Minibinder variants against a Burkholderia carboxypeptidase regulator

Target, carboxypeptidase regulator from Burkholderia (possibly one domain of it): MRQQAISRYLAAAALTFGIAGAAFAQSGLPDVQRQGNVSFVSGGVGQDESSAFQRNERRWPLALRFTGAGGEFLADVRVSVRDARGREVLAADARGPYMLVRLAPGRYTIRAAYNGNEQTRTVAVPAKGGAKVAFSWRMQ

Starting binder: SPSVRAGGYTLRSLMNFGEGQRYAPPTARRLAKILLKMALASSDPREREEIRRALRELLRDQPDSPAVEAAREFLRTGSPRDARRAIEAAEREL

Structure prediction before any mutation:
Amino acid sequence: MRQQAISRYLAAAALTFGIAGAAFAQSGLPDVQRQGNVSFVSGGVGQDESSAFQRNERRWPLALRFTGAGGEFLADVRVSVRDARGREVLAADARGPYMLVRLAPGRYTIRAAYNGNEQTRTVAVPAKGGAKVAFSWRMQ
Amino acid sequence: SPSVRAGGYTLRSLMNFGEGQRYAPPTARRLAKILLKMALASSDPREREEIRRALRELLRDQPDSPAVEAAREFLRTGSPRDARRAIEAAEREL
Repeated sequence: MRQQAISRYLAAAALTFGIAGAAFAQSGLPDVQRQGNVSFVSGGVGQDESSAFQRNERRWPLALRFTGAGGEFLADVRVSVRDARGREVLAADARGPYMLVRLAPGRYTIRAAYNGNEQTRTVAVPAKGGAKVAFSWRMQ
Repeated sequence: SPSVRAGGYTLRSLMNFGEGQRYAPPTARRLAKILLKMALASSDPREREEIRRALRELLRDQPDSPAVEAAREFLRTGSPRDARRAIEAAEREL
């Protein structure tokens, strides 16, 4: 076995950990916030940030989207997430059309209010994550 | 140098709205107010031009309203007085 071939394989394996670390640091998302045991991030205003949310949705347990019926992007949606026992585990205003939430697997009731109009959805967040919920409001 | 900030946004995050991305009128009014506040806070001519470009993109498809018309007047004149008038109009429409 040639010395160079072994050396190249070992160097590639060592760099894999470094590359993965850099990829996490460059998500393009705004700063993650916490409320108790729940972490969340919201945004997606502007093309670069909306693309970052789209790329990251599947990596989070729960992804929320907020639009008008014509696909218009919304901000300032008031969000409340309650667990199966009825406890409010998150209360936050969305800063854009996206909100990503890290929480334990389970069933949740999500209330979202835009411009005084509230909608409610229930969702099961699986152990593997990747739950998505879209809210849409009629404009005018 | 770092981007100017207002309302929890940076100008850099708002510089490119993309062709075809539309915002609901109440959301657009809030974003316009934020951009107008950034314009008042900036002393850099290049930064102010970037703010005006972003505001022009945001308002491209917005329906007429007193706030939208005041913001367009600011885009024409560049004057701080017109920016303040547009902010006040946006506040009344919220």

Every structure and every statement about binding here comes from computational prediction, not measurement.

1. Note on p.Phe17Ala: predicted binding goes up from the starting design. The binder's loop residue Phe17 only grazes target Val45, Gly46 and Gln47, and alanine still grazes the first two. Binder Tyr9 gains packing on target Arg95, while Gly8, Leu14 and Asn16 lose contacts. The contacts do not explain the gain, though the ring is evidently dispensable. This variant becomes the reference, the best design so far, on which further substitutions are made.

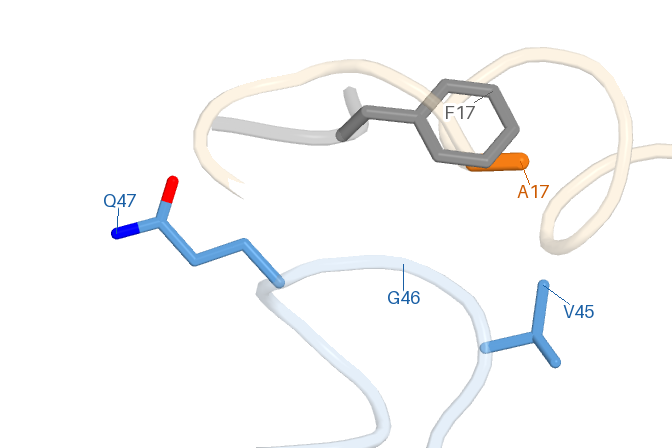
p.Phe17Ala beside target Val45, Gly46 and Gln47, with the old side chain gray, the new one orange and target residues blue. Each close-up shows one of several predicted models, with close polar atoms joined by dashes; the text goes by what most predictions agree on, which may be fewer bonds.

2. In comparison to the reference, the binder carrying p.Gln21Lys + p.Ala24Ser shows a large loss of predicted affinity. In the loop, Lys21 keeps glutamine's packing on target Phe73 but not on Gly46. Ser24 trades packing on target Met139 for a hydrogen bond to Tyr114. The binder shifts and its Thr27 loses its own bond to Tyr114, so the new bond may merely replace an old one.

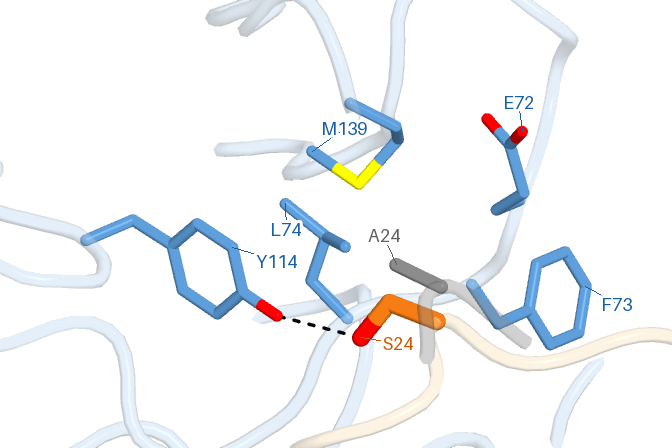
p.Ala24Ser with target Phe73, Tyr114 and Met139.

3. When p.Arg22Ser + p.Pro26Ser is introduced, the modelled complex is much weaker. Ser22 retains the backbone pairing with target Phe73 but lacks arginine's salt bridge to Glu72 and hydrogen bond to the Gly70 backbone. In the binder's first helix, Ser26 replaces packing on target Tyr114 with hydrogen bonds to Tyr114 and Asn115. These apparently cannot make up for the lost contacts.

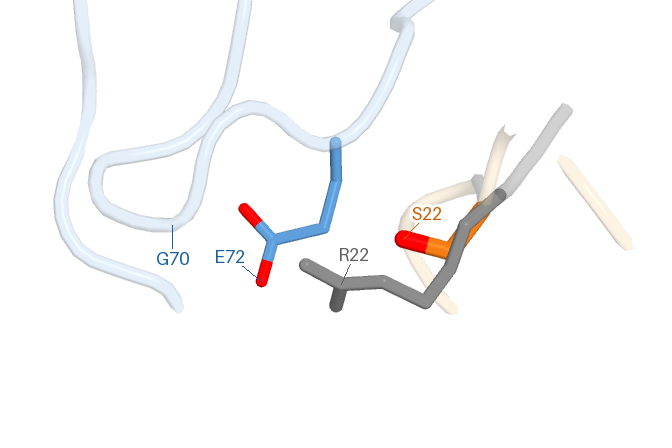
p.Arg22Ser with target Gly70 and Glu72.

4. The p.Tyr23Ile + p.Thr27Ile variant is expected to lose much of its affinity, and it cannot be placed reliably on the target. In the reference, binder Tyr23 rests on target Phe73 and bonds to the Gly46 backbone. Binder Thr27 packs against target Leu74 and Ala75 and hydrogen-bonds to the Ala75 backbone and Tyr114. Isoleucine offers neither ring nor hydroxyl, so either substitution could be responsible.

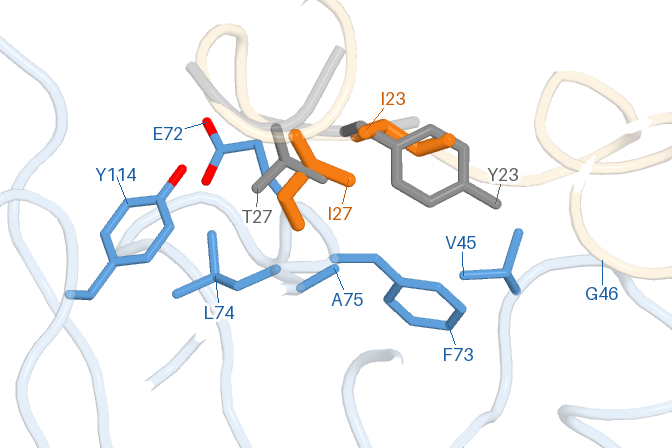
p.Tyr23Ile + p.Thr27Ile laid onto the earlier design's pose, with target Gly46, Phe73, Ala75 and Tyr114.

5. Relative to the reference, p.Tyr23Phe + p.Pro26Arg makes a better predicted binder. Phe23 gives up the bond to target Gly46 but packs on both Val45 and Phe73, a nonpolar patch suited to a plain ring. Arg26 keeps proline's contact with target Tyr114 and extends to Asn115, packing and hydrogen-bonding there. Binder Gln21 also gains a bond to the target's Gly44 backbone. Both substitutions carry forward, their contributions unresolved.

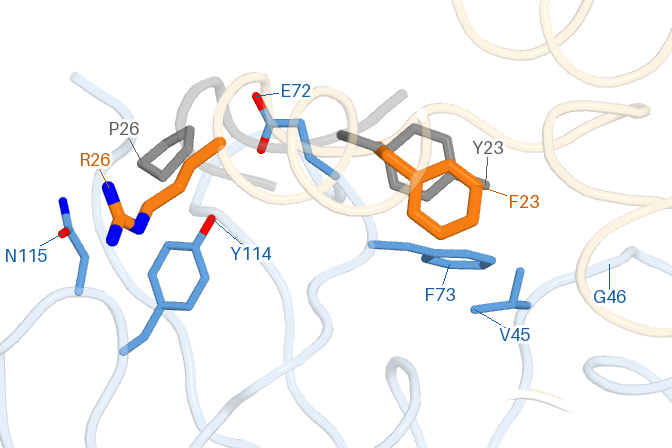
p.Tyr23Phe + p.Pro26Arg with target Val45, Phe73, Tyr114 and Asn115.

6. Predicted binding strength for p.Gly7Tyr + p.Glu19Asn seems lower than for the reference. Before and after, these loop positions only brush target Arg95 and Gln47, respectively. Binder Ala24 loses its packing on target Met139, but the contacts at the substituted sites offer no explanation.

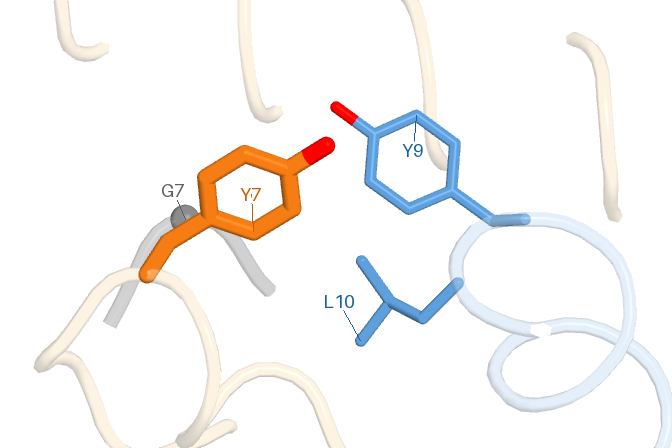
p.Gly7Tyr with target Tyr9 and Leu10, the old binder laid onto the new pose.

7. Note on p.Gly8Ala: computed binding goes down. Alanine packs against target Arg95, which glycine scarcely reaches, and binder Asn16 gains contact with target Gly46. However, binder Leu31 comes away from target Val45. The loop may need glycine's backbone freedom more than it needs extra contact.

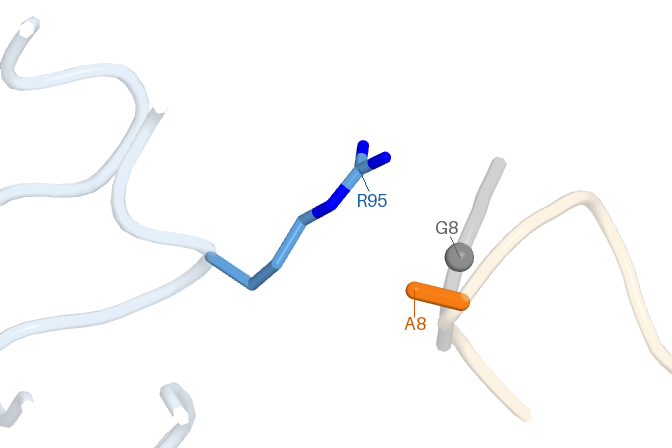
p.Gly8Ala with target Arg95, the old binder laid onto the new pose.

8. In comparison to the reference, the binder carrying p.Gln21Lys + p.Arg22Pro shows a steep drop in predicted affinity. Lys21 loses glutamine's bonds to the target backbone at Gly44 and Gly46, retaining only packing on Phe73. Pro22 preserves a backbone bond to target Phe73 but abandons Gly70 and Glu72. As in variant 3, losing that salt bridge is a plausible cause.

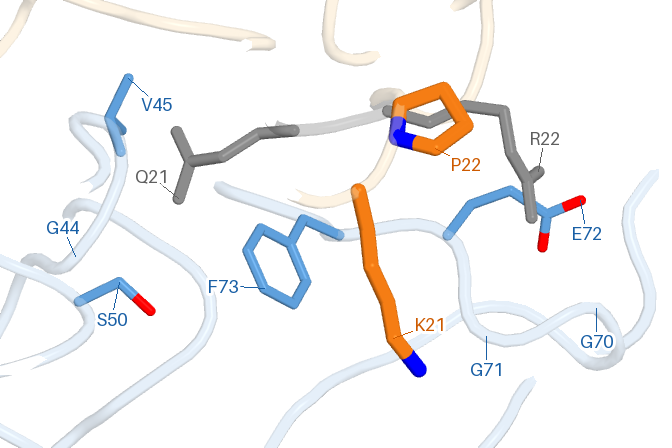
p.Gln21Lys + p.Arg22Pro with target Gly44, Gly70, Glu72 and Phe73.

9. When p.Ser13Pro + p.Ala24Leu is introduced, the predicted complex is far weaker. Binder Ser13 packs on target Val45 and bonds to its backbone, whereas proline, which cannot donate a hydrogen bond, lies against Glu49. Leu24 leaves target Met139 for Gly68, Glu72, Leu74 and Tyr114. The broader packing does not rescue the pair; leucine may crowd the site, or proline may distort the loop.

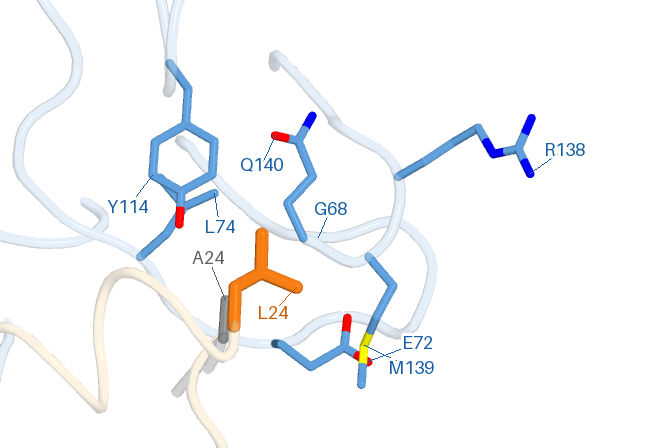
p.Ala24Leu with target Gly68, Glu72, Leu74, Tyr114 and Met139.

10. The p.Arg5Gln + p.Arg26Met variant is expected to keep roughly the affinity of the reference, which stays in place. Binder position 5 goes from a glancing contact with target Asp31 to no consistent contact. Met26 still packs on target Asn115 but loses the hydrogen bond there and the contact with Tyr114. Those interactions therefore appear inessential in this background.

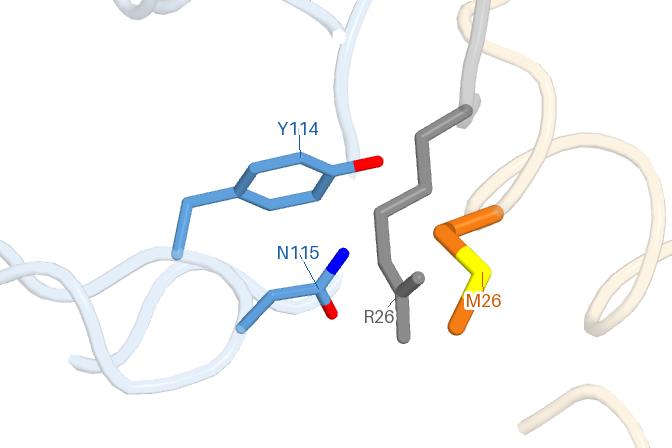
p.Arg26Met with target Tyr114 and Asn115.

11. Relative to the reference, p.Ala24Asp + p.Arg30Phe gives a stronger predicted binder. Asp24 keeps alanine's contacts with target Phe73 and Met139, adds packing on Leu74 and Tyr114, and hydrogen-bonds to Tyr114. Serine made such a bond too, so the bond alone seems insufficient. In the helix, Phe30 gives up the salt bridge to target Asp76 and lies against Ala75 and Asp76. Binder Arg26 takes over that bridge, so the target's charge keeps a partner. Both substitutions enter the reference.

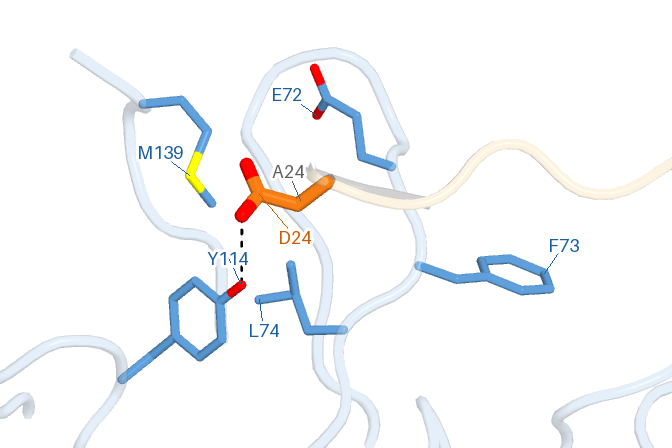
p.Ala24Asp with target Phe73, Leu74, Tyr114 and Met139.

12. Predicted binding strength for p.Gly8Trp + p.Leu31Val seems far lower than for the reference. Trp8 packs on target Arg95 but loses the backbone hydrogen bond that Gly8 now makes to it. The shorter Val31 still meets target Val45, as leucine does. Variant 7 points toward position 8 as a cause, though valine may contribute.

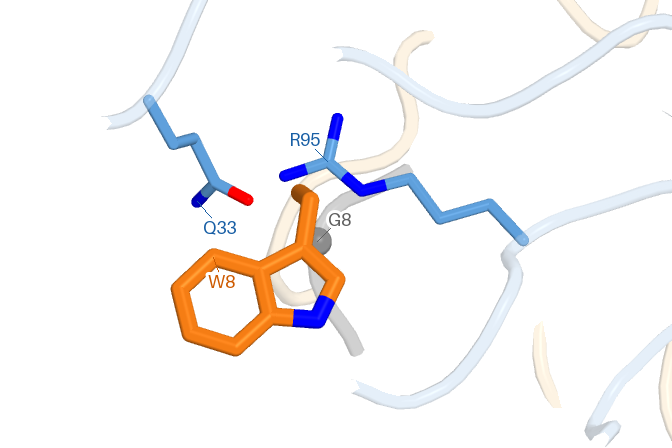
p.Gly8Trp with target Gln33 and Arg95.

13. Note on p.Thr27Ile + p.Phe30Leu: modelled binding goes down sharply. Ile27 packs on target Leu74, Ala75 and Tyr114 but makes none of threonine's hydrogen bonds. Leu30 touches target Asp76 without reaching Ala75. The binder shifts, and its Arg26 loses the bridge to Asp76. Together with variant 4, this suggests that the Thr27 hydroxyl helps position the helix.

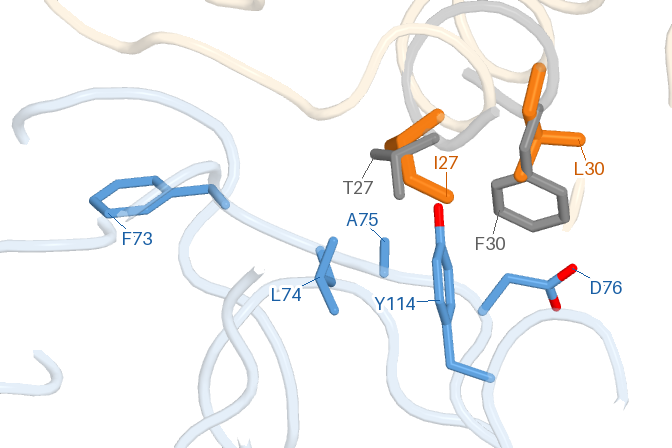
p.Thr27Ile + p.Phe30Leu with target Leu74, Ala75, Asp76 and Tyr114.

14. In comparison to the reference, the binder carrying p.Arg22Ile + p.Arg26Tyr shows a loss of predicted affinity. Ile22 keeps packing on target Glu72 and backbone pairing with Phe73, but loses the salt bridge and the Gly70 bond. Tyr26 still packs on target Tyr114 and Asn115, with a hydrogen bond to Asp76 replacing the salt bridge. Two target acids thus lose their positive partners, a likely cost.

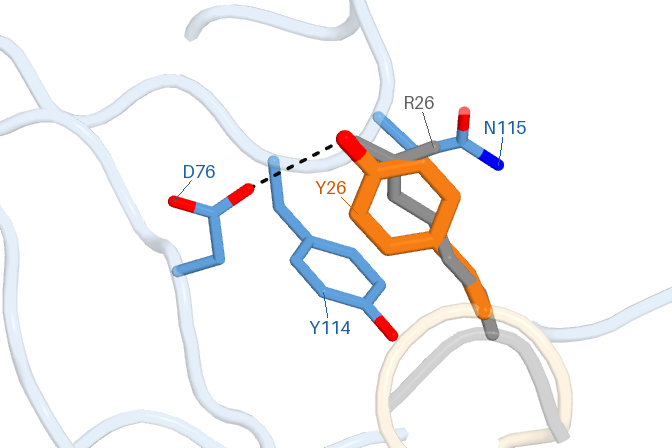
p.Arg26Tyr with target Asp76, Tyr114 and Asn115.

15. When p.Asn16Arg + p.Gln21Pro is introduced, the predicted complex is tighter. Where Asn16 only skims target Gly46, Arg16 packs on Gln47 and forms a salt bridge with Asp48 in the target's short helix. Pro21 sheds all of glutamine's contacts except target Phe73. Meanwhile, binder Ser13 and Met15 pair their backbones with target Gly46 and Gln47, and Ala17 settles on Val45. The new charge pair and a better-seated loop may together explain the gain. This becomes the reference.

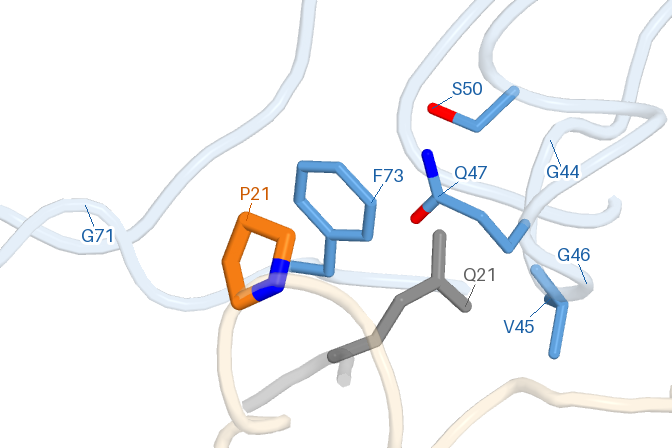
p.Gln21Pro with target Gly44, Gly46, Gln47 and Phe73.

16. The p.Phe23Tyr + p.Arg26Phe variant is expected to lose considerable affinity. Tyr23 keeps the ring's packing and adds a bond to the target's Val45 backbone. Phe26 packs on target Tyr114 and Asn115 but can neither bridge to Asp76 nor bond to Asn115. The backbone pairings of binder Ser13 and Met15 also disappear. Either the missing charge or a hydroxyl that displaces the loop could account for the result.

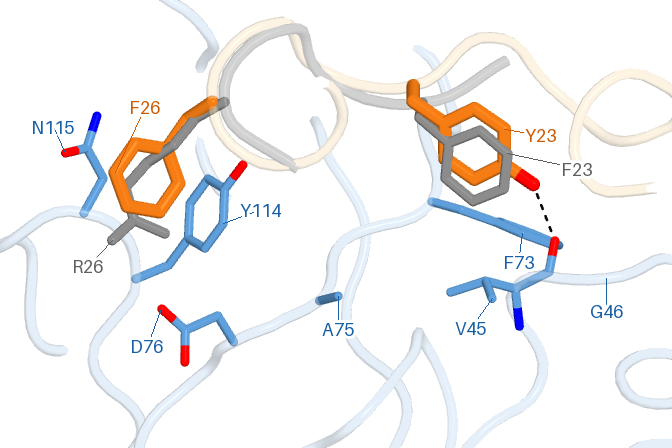
p.Phe23Tyr + p.Arg26Phe with target Val45, Phe73, Asp76, Tyr114 and Asn115.

17. Relative to the reference, p.Phe30Arg makes a much poorer predicted binder. Arg30 keeps the packing on target Asp76 and restores the original salt bridge, yet the binder shifts. Its Tyr9 loses the bond to the target's Arg95 backbone and moves onto Val45, Ala75 and Asp76, while its Ser13 and Leu14 lose contacts. This single substitution shows that phenylalanine is favored over arginine here, perhaps because it supports the loop's placement.

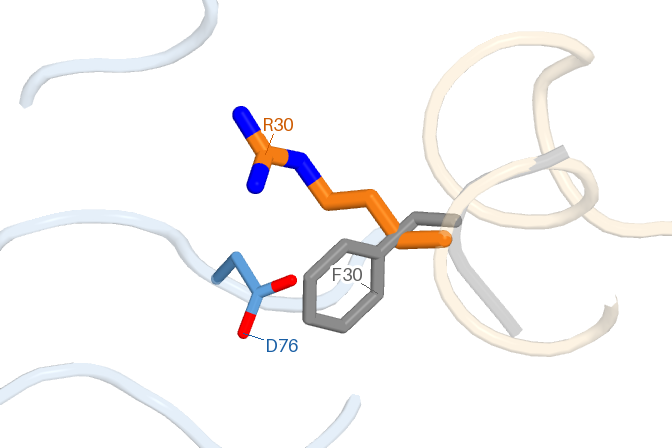
p.Phe30Arg with target Asp76, the old binder laid onto the new pose.

18. Computed binding strength for p.Gly20Tyr + p.Phe30Asn seems much lower than for the reference. Loop position 20 stays at the fringe of target Gln47 with either residue. Asn30 exchanges packing on target Asp76 for a hydrogen bond, and binder Arg26 loses its bridge there. Losing the ring is again a likely cause, although replacing glycine could also strain the loop.

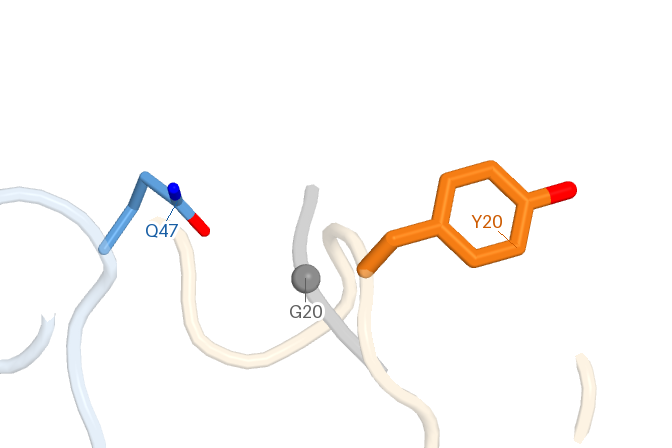
p.Gly20Tyr with target Gln47.

19. Note on p.Tyr9Phe + p.Phe30Arg: predicted binding goes down substantially. Phe9 lacks tyrosine's bond to the target's Arg95 backbone, packing instead on Val45 and Ala75 as well as Arg95. Arg30 bridges to target Asp76 but sits near the like charge of Arg95. The binder shifts, losing backbone bonds from Gly8 and Ser13. Since p.Phe30Arg is already very costly alone, the effect of Phe9 remains unclear.

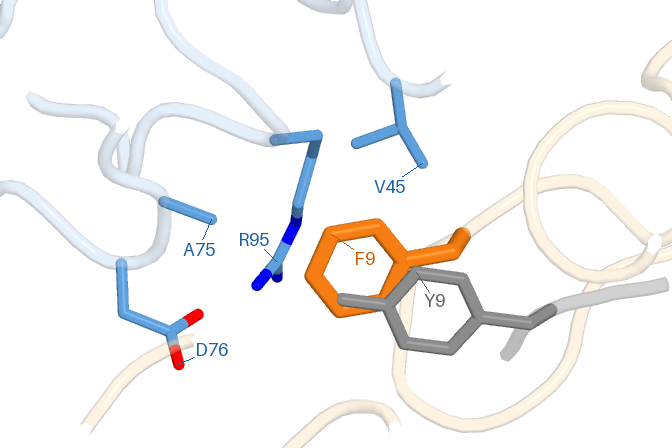
p.Tyr9Phe with target Val45, Ala75, Asp76 and Arg95, the old binder laid onto the new pose.

The best design overall is variant 15, carrying p.Asn16Arg + p.Phe17Ala + p.Gln21Pro + p.Tyr23Phe + p.Ala24Asp + p.Pro26Arg + p.Arg30Phe. Its interface is confidently modelled, and it is predicted to bind far better than the starting design.

Final binder: SPSVRAGGYTLRSLMRAGEGPRFDPRTARFLAKILLKMALASSDPREREEIRRALRELLRDQPDSPAVEAAREFLRTGSPRDARRAIEAAEREL

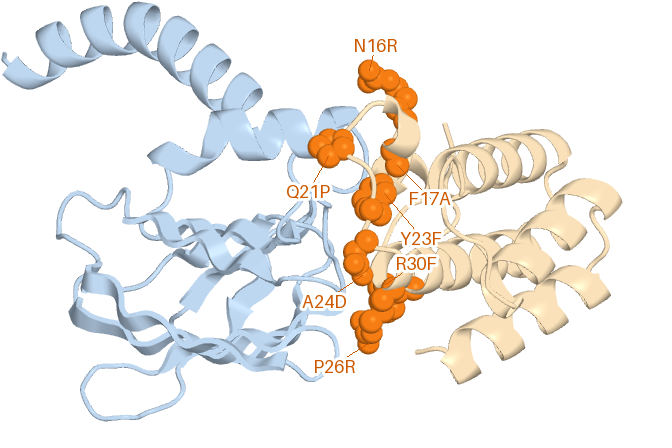
The final complex, with the target pale blue, the binder pale orange and side chains that differ from the start as orange spheres.

The predictions favor a binder loop that pairs its backbone with target Gly46, Gln47 and Phe73 and covers Val45 and Phe73 with nonpolar side chains, here Leu14, Ala17, Pro21 and Phe23, joined by Leu31 from the helix. They favor arginines at binder positions 16, 22 and 26, facing target Asp48, Glu72 and Asp76, with the most consistent support for Arg22. Around target Tyr114, they favor the short hydrogen-bonding side chains of binder Asp24 and Thr27. Binder Gly8 and Tyr9 hold target Arg95, and binder Phe30 lies against target Asp76.

Single substitutions support only glycine at binder position 8, alanine at 17 and phenylalanine at 30; the other preferences rest on paired changes or modelled contacts. The predictions argue against a side chain at position 8 and against arginine at 30, despite the salt bridge it offers. More tentatively, they disfavor proline at 13, lysine at 21, uncharged residues at 22, serine or leucine at 24, aromatic rings at 26, isoleucine at 27 and smaller residues at 30.